Target, a DUF2493 domain-containing protein: MAAGGVSKILACGGREYRDYRRLSSVLDNLCHERGWIVGSPDGLWMPNVTVISGMARGADTLAVDWATDNFCPTLKFYADWDTHGKAAGPIRNQQMIDEGKPDLVVAFPGGRGTADMVRRSRKAGIEVVEILA

Starting design, a 92-residue minibinder: MTLEEFEKKVEELAKKIDSGEIKTKEDVDKVVLELKKEINESEDPAFDDEVKFLFTFVAEEILEEPDPEEAAKDLKIHIKVIAEMAKPKKNQ

Folding the sequences together gives this model.
Amino acid sequence: MAAGGVSKILACGGREYRDYRRLSSVLDNLCHERGWIVGSPDGLWMPNVTVISGMARGADTLAVDWATDNFCPTLKFYADWDTHGKAAGPIRNQQMIDEGKPDLVVAFPGGRGTADMVRRSRKAGIEVVEILA
Amino acid sequence: MTLEEFEKKVEELAKKIDSGEIKTKEDVDKVVLELKKEINESEDPAFDDEVKFLFTFVAEEILEEPDPEEAAKDLKIHIKVIAEMAKPKKNQ
């Protein structure tokens, strides 16, 4: 029933992304399609992943909300704006790769920070699913 | 530009920001754009593709910051971060 290892999804996107229903549907479907679920022979199931979040507003926060609603653990990474200034986001994004070790990156619509996360993930050889607006 | 030249410029620019010599949004943007050019055109191996990309990323963030005081603060912080990231690793 339970797997030995739990897959890790990093969800990112814009600070103005607010569509929780779409985010929830996307993450539910990806978990189901990938078999990252726990369930019974009767077909009822729940997502079984750890969610990695950069803790920005928007998509990052919605992903944590989704994890909470589905009883999934989270790995939270915070940008240190005081120390790194405008580089804090990219530095935090690299930390999510190096320390979080995501199995999948799901990128909801966003801006420069989301593009940075996608670039870093692909450079690291991590699968990226980009969600169109 | 070499890493040593950049490190000296970081100290110089920090002093100019603190003294008010670099104060207006136009002052900050001019410095940011000049540094962006110098770093991206540099052949010093300390400025690898990641350092160049990171500076470009932050330069665009600073250029979009309308408050001159915040932009100057960001410039001062970011040039120090880039200088640290460009340093060769200590023997591993």

The site on the target is mostly helical. One part runs from W81 to I91 and includes a short loop at G85 and K86. The other holds R112, G113, D116, R119, R120 and K123, making the surface rich in positive charge. The binder faces it with its third and fourth helices.

All structures and binding effects here are computed, not measured, and may be mistaken. Each trial makes one mutation in the binder and is compared with the parent, the best design up to that point.

What does F57L do in the binder's third helix?

Prediction: F57L gives a poorer predicted binder, and the starting design remains the parent. The ring of F57 lies against the target's P90, R112, G113 and D116, spanning both parts of the site. With leucine, the complex cannot be modelled with confidence. Leucine is hydrophobic too, but it is smaller and lacks a flat face, so it probably covers this patch less well.

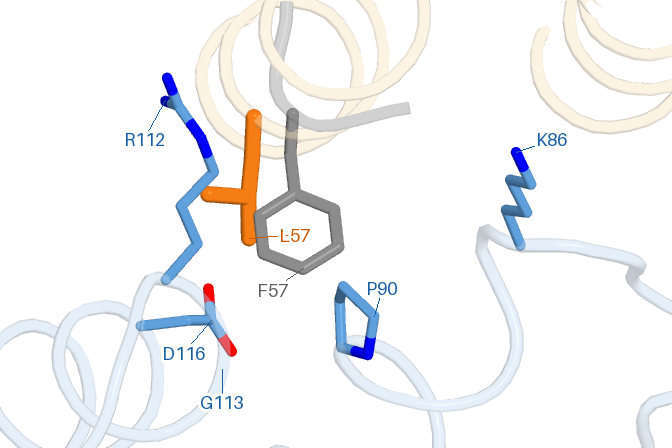
F57L near the target's K86, P90, R112, G113 and D116, with the old side chain in gray, the new one in orange and target residues in blue. In every panel, a dashed line is a polar contact in that particular model; the discussion ignores those that don't recur across predictions.

How does the design respond to F53N, one turn earlier on that helix?

Prediction: F53N is expected to help, and this variant becomes the parent. Both phenylalanine and asparagine rest against the target's R119. Elsewhere, the binder's E50 loses its salt bridge to the target's R120, and the binder's V81 loses touch with the target's H84, so the contacts do not explain the gain. A small polar amide may simply be a more suitable neighbour for a charged arginine than a large hydrophobic ring.

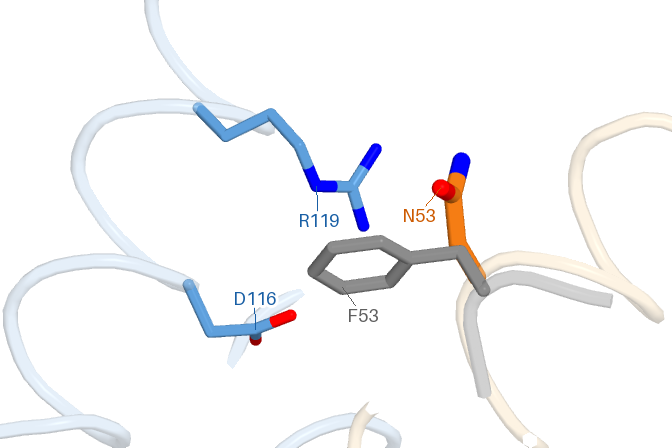
F53N beside the target's D116 and R119.

What happens when E60R reverses a charge on the third helix?

Prediction: E60R comes out far behind in the prediction and is dropped. In the parent, E60 sits against the target's R112, an acid next to a base. The arginine variant has no reliable placement on the target. The likely cause is repulsion between the two arginines, though the added bulk could also matter.

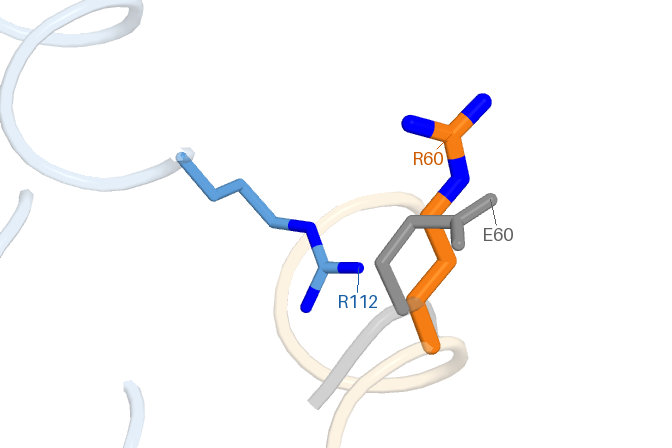
E60R with the target's R112.

And E61A, at the next position?

Prediction: E61A is predicted to impair binding severely, so the parent stands. The binder's E61 leans on the target's K86 and forms a salt bridge with its R112, linking basic residues from the two parts of the site. Alanine has neither the charge nor the length for this, which probably explains why the modelled binding mode becomes uncertain.

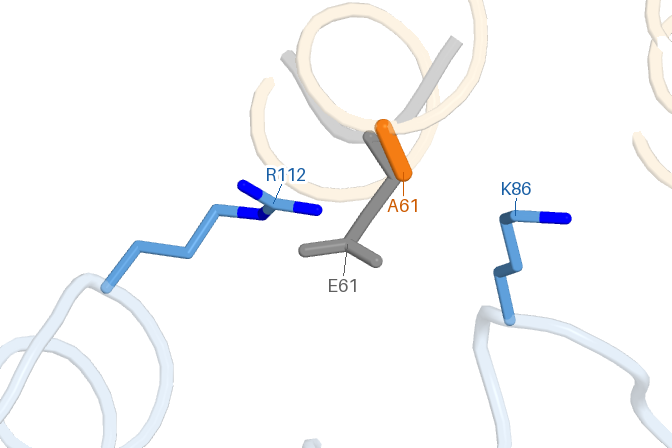
E61A with the target's K86 and R112.

What is the effect of L54W, also in the third helix?

Prediction: The L54W variant is a much poorer predicted binder and is set aside. L54 makes hydrophobic contact with the target's A87 and P90. With tryptophan there, no dependable complex emerges. These small, fairly rigid target residues have little means of moving aside, so a double ring plausibly takes up more room than they allow.

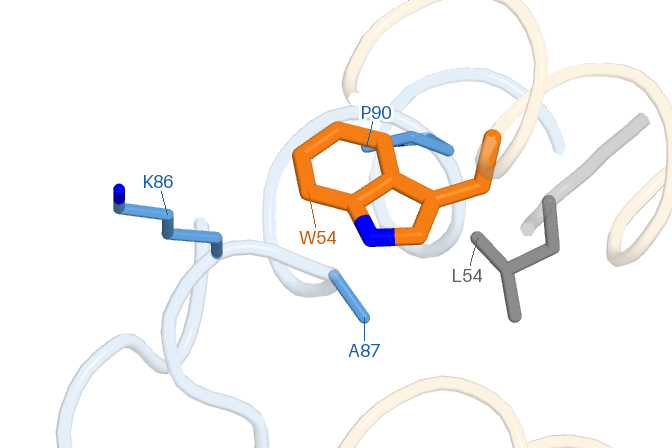
L54W near the target's K86, A87 and P90.

How does E65Y fare, in the loop after the third helix?

Prediction: E65Y is expected to hurt badly and is not kept. The binder's E65 only grazes the target's K86 in this parent, yet the tyrosine variant cannot be placed with any certainty. So light a contact does not account for the size of the effect. The negative charge may matter near this basic surface even without a close pairing.

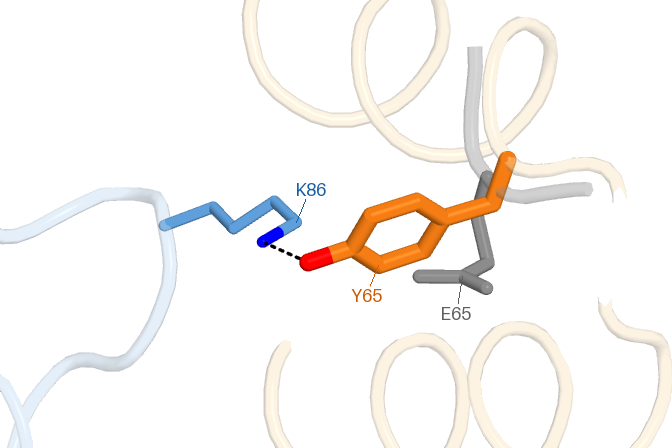
E65Y with the target's K86.

What does E61D change in the third helix?

Prediction: E61D falls far behind in the prediction, and glutamate stays. Aspartate keeps the negative charge but is one carbon shorter. The parent's contact with the target's K86 and salt bridge to its R112 give way to an uncertain arrangement. Taken with E61A, this suggests that charge alone is not enough and that the position needs the reach of glutamate.

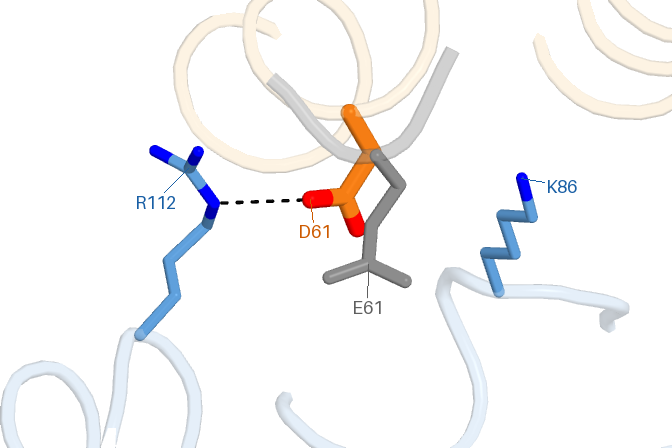
E61D with the target's K86 and R112.

What comes of D74L, in the binder's fourth helix?

Prediction: D74L leaves predicted binding about the same, and the parent keeps its aspartate. D74 both touches the target's K86 and forms a salt bridge with it. Leucine gives up the bridge but holds the contact, as a hydrophobic group can along the carbon stretch of a lysine. Meanwhile the binder's E50 regains its salt bridge to the target's R120. Either the pairing at position 74 contributes little, or these changes offset each other.

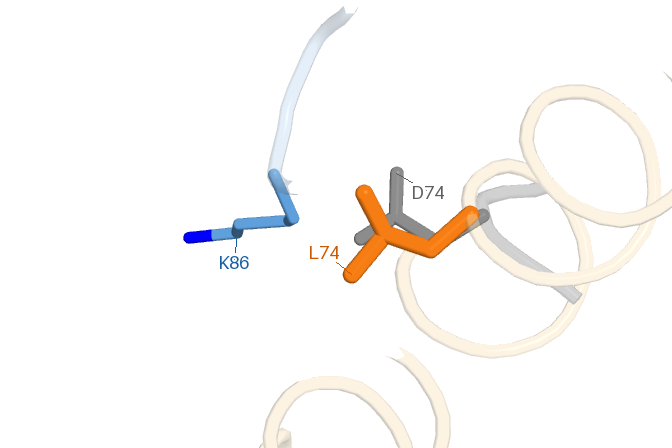
D74L with the target's K86.

How about V58I, in the third helix?

Prediction: With V58I the predicted binding is essentially unchanged, and the mutation is not carried forward. Valine contacts the target's K86 and A87, while isoleucine contacts only A87. Both side chains are branched and hydrophobic, and the site seems to accommodate the extra carbon without benefiting from it.

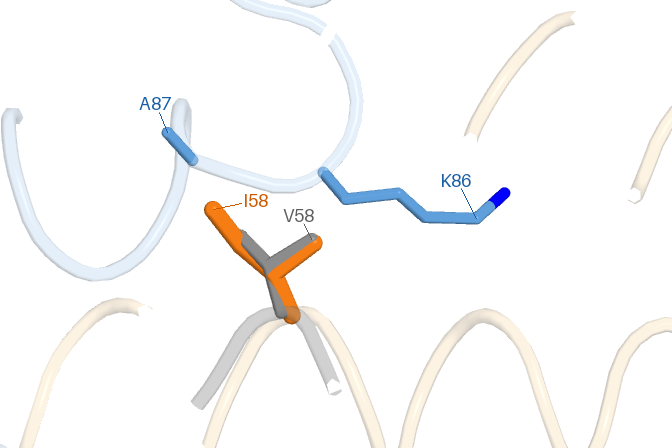
V58I beside the target's K86 and A87.

What does E64W do at the end of the third helix?

Prediction: E64W is predicted to impair binding greatly, and the parent is retained. The binder's E64 forms a salt bridge with the target's R112, and the tryptophan variant yields no trustworthy model of the complex. An aromatic ring can stack against arginine, but here it apparently cannot stand in for the acid. Charge and size change together, so this trial cannot separate their effects.

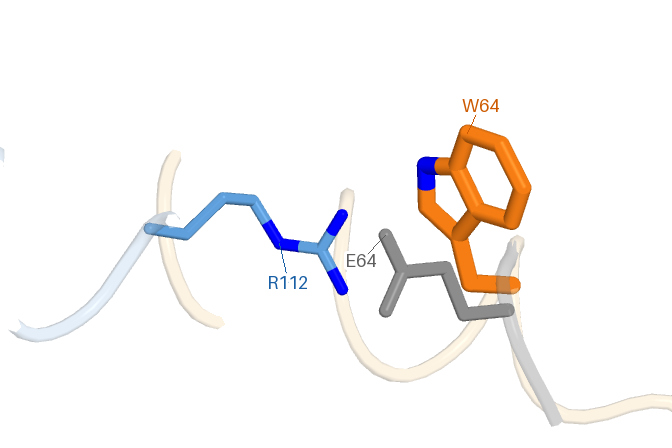
E64W with the target's R112.

What follows from I77L, in the fourth helix?

Prediction: I77L yields a better predicted binder and joins F53N in the new parent. I77 touches the target's H84 in the starting design, but after F53N it has no consistent contact with the target. Leucine brushes the target's H84 and G85, which is too little to explain the gain with confidence. Its branch lies farther from the backbone, which may help it reach the target, and leucine also generally suits a helix better than isoleucine does.

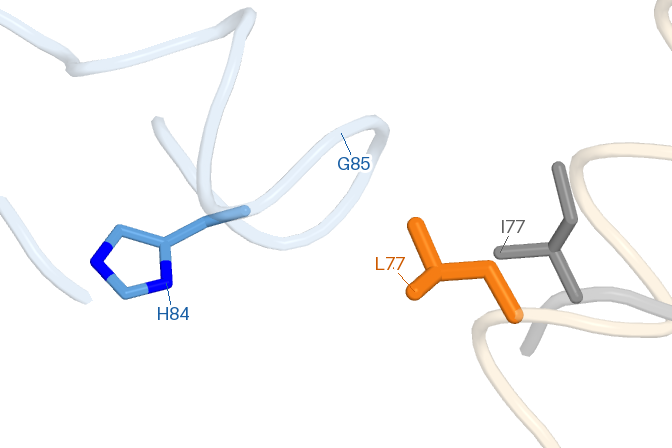
I77L near the target's H84 and G85.

How does E64Q compare with this parent?

Prediction: E64Q is expected to hurt considerably and is discarded. The parent's E64 still pairs with the target's R112, whereas the glutamine variant has no well-defined position on the target. Glutamine is nearly the same size and shape as glutamate but is neutral. Together with E64W, this points to the negative charge as what position 64 supplies.

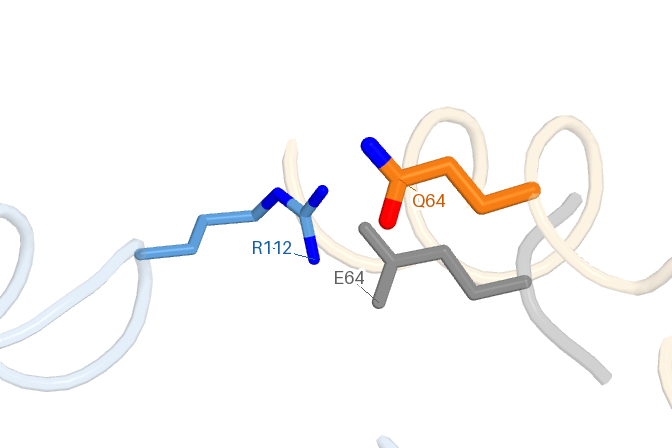
E64Q with the target's R112.

And E65Q, the same exchange in the neighbouring loop?

Prediction: E65Q comes out well behind in the prediction, by a large margin, so E65 stays. In the current parent, E65 forms a salt bridge with the target's K86. Glutamine keeps no lasting contact with the target, and the binder's V58 also loses its contact with K86. Both mutations tried at position 65 remove an acid, which supports the inference that negative charge is useful here.

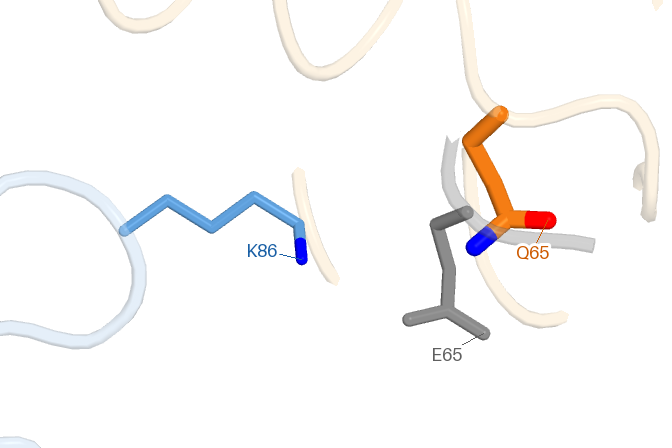
E65Q with the target's K86.

What is the result of F57G, in the third helix?

Prediction: F57G makes for a far poorer predicted binder and is not adopted. Glycine removes the whole side chain that covers the target's P90, R112, G113 and D116, and the model no longer settles on a convincing complex. It probably leaves a gap in the interface and may also loosen the helix. As with F57L, the result suggests that this patch favors a broad ring.

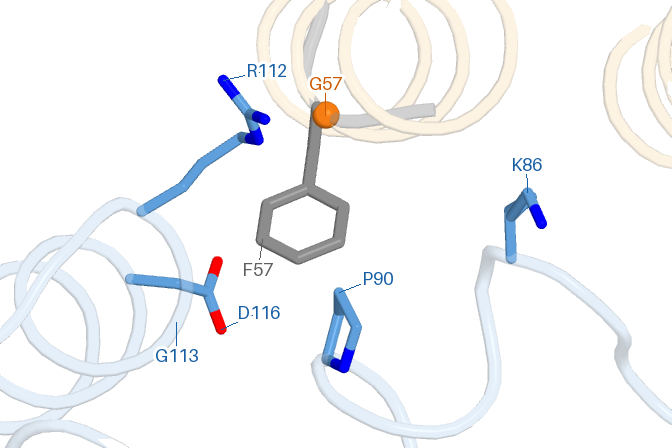
F57G, with the variant laid onto the earlier design's pose, near the target's K86, P90, R112, G113 and D116.

What does H78N do in the fourth helix?

Prediction: H78N is predicted to improve binding greatly, and the new parent carries it along with F53N and I77L. Histidine lies against the target's G85, K86 and A87 and hydrogen-bonds to the backbone of K86. Asparagine loses the A87 contact, keeps the others, and adds a hydrogen bond to the backbone of the target's H84. Its compact amide can both donate and accept hydrogen bonds, a good match for the exposed backbone of a loop.

The fourth helix also seems to sit more snugly, as the binder's L77 now rests on the target's G85 and its V81 returns to the target's H84. The salt bridge between the binder's E65 and the target's K86 is lost, so that particular pairing appears dispensable in this design.

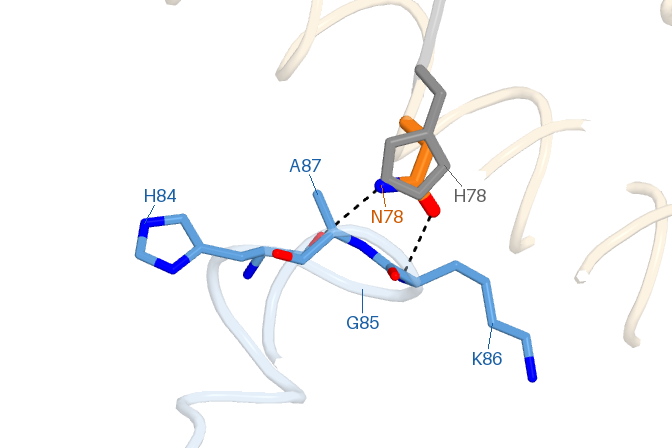
H78N beside the target's H84, G85, K86 and A87.

What happens with V58E, in the third helix?

Prediction: V58E is expected to hurt severely, and the parent is unchanged. V58 sits against the target's K86 and A87, and with glutamate the binder's placement becomes unreliable. Although a lysine is close by, the position appears to call for hydrophobic contact, consistent with the tolerance of isoleucine. A carboxylate here may be partly buried, and it would also crowd more negative charge next to the binder's E61.

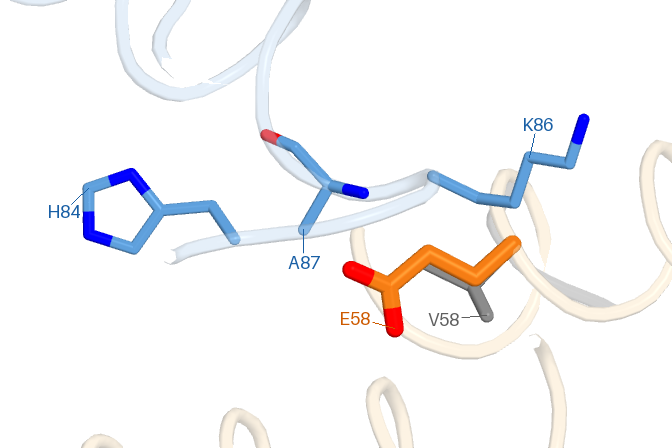
V58E, with the variant laid onto the earlier design's pose, near the target's H84, K86 and A87.

Which design is best overall?

The best design carries F53N, I77L and H78N. It is a far better predicted binder than the starting design, and its interface is modelled with confidence.

Final sequence: MTLEEFEKKVEELAKKIDSGEIKTKEDVDKVVLELKKEINESEDPAFDDEVKNLFTFVAEEILEEPDPEEAAKDLKLNIKVIAEMAKPKKNQ

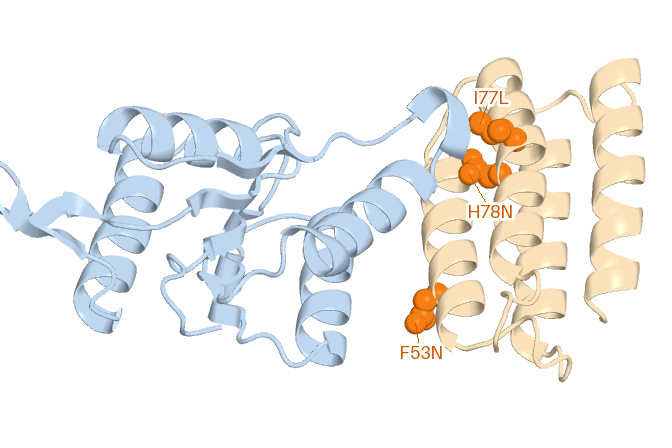
The whole final complex, with the target in pale blue, the binder in pale orange and the side chains that differ from the start as orange spheres.

What does this target want from a binder?

The predictions favor a closely fitted hydrophobic centre on the binder's third helix. Phenylalanine at 57 covers the target's P90, R112, G113 and D116, leucine at 54 meets its A87 and P90, and valine or isoleucine at 58 sits by its A87.

Around that centre they favor acids. The binder's E60, E61 and E64 all form salt bridges with the target's R112 in the final model, and E65 is worth keeping although its contact with the target's K86 comes and goes. The binder's E50 pairs with the target's R119, R120 and K123, but no trial tests it. Position 74, against the target's K86, accepts either aspartate or leucine.

Small polar side chains are favored in two places: asparagine at 53, beside the target's R119, and above all asparagine at 78, which hydrogen-bonds to the backbone of the target's H84 and K86. Leucine at 77 and valine at 81 complete the contact with the target's G85 and H84.

The changes predicted to cost binding, and so to avoid, are a smaller side chain at 57, a bulky ring at 54, an acid at 58, a positive charge at 60, a shorter side chain at 61, and loss of the negative charge at 61, 64 or 65.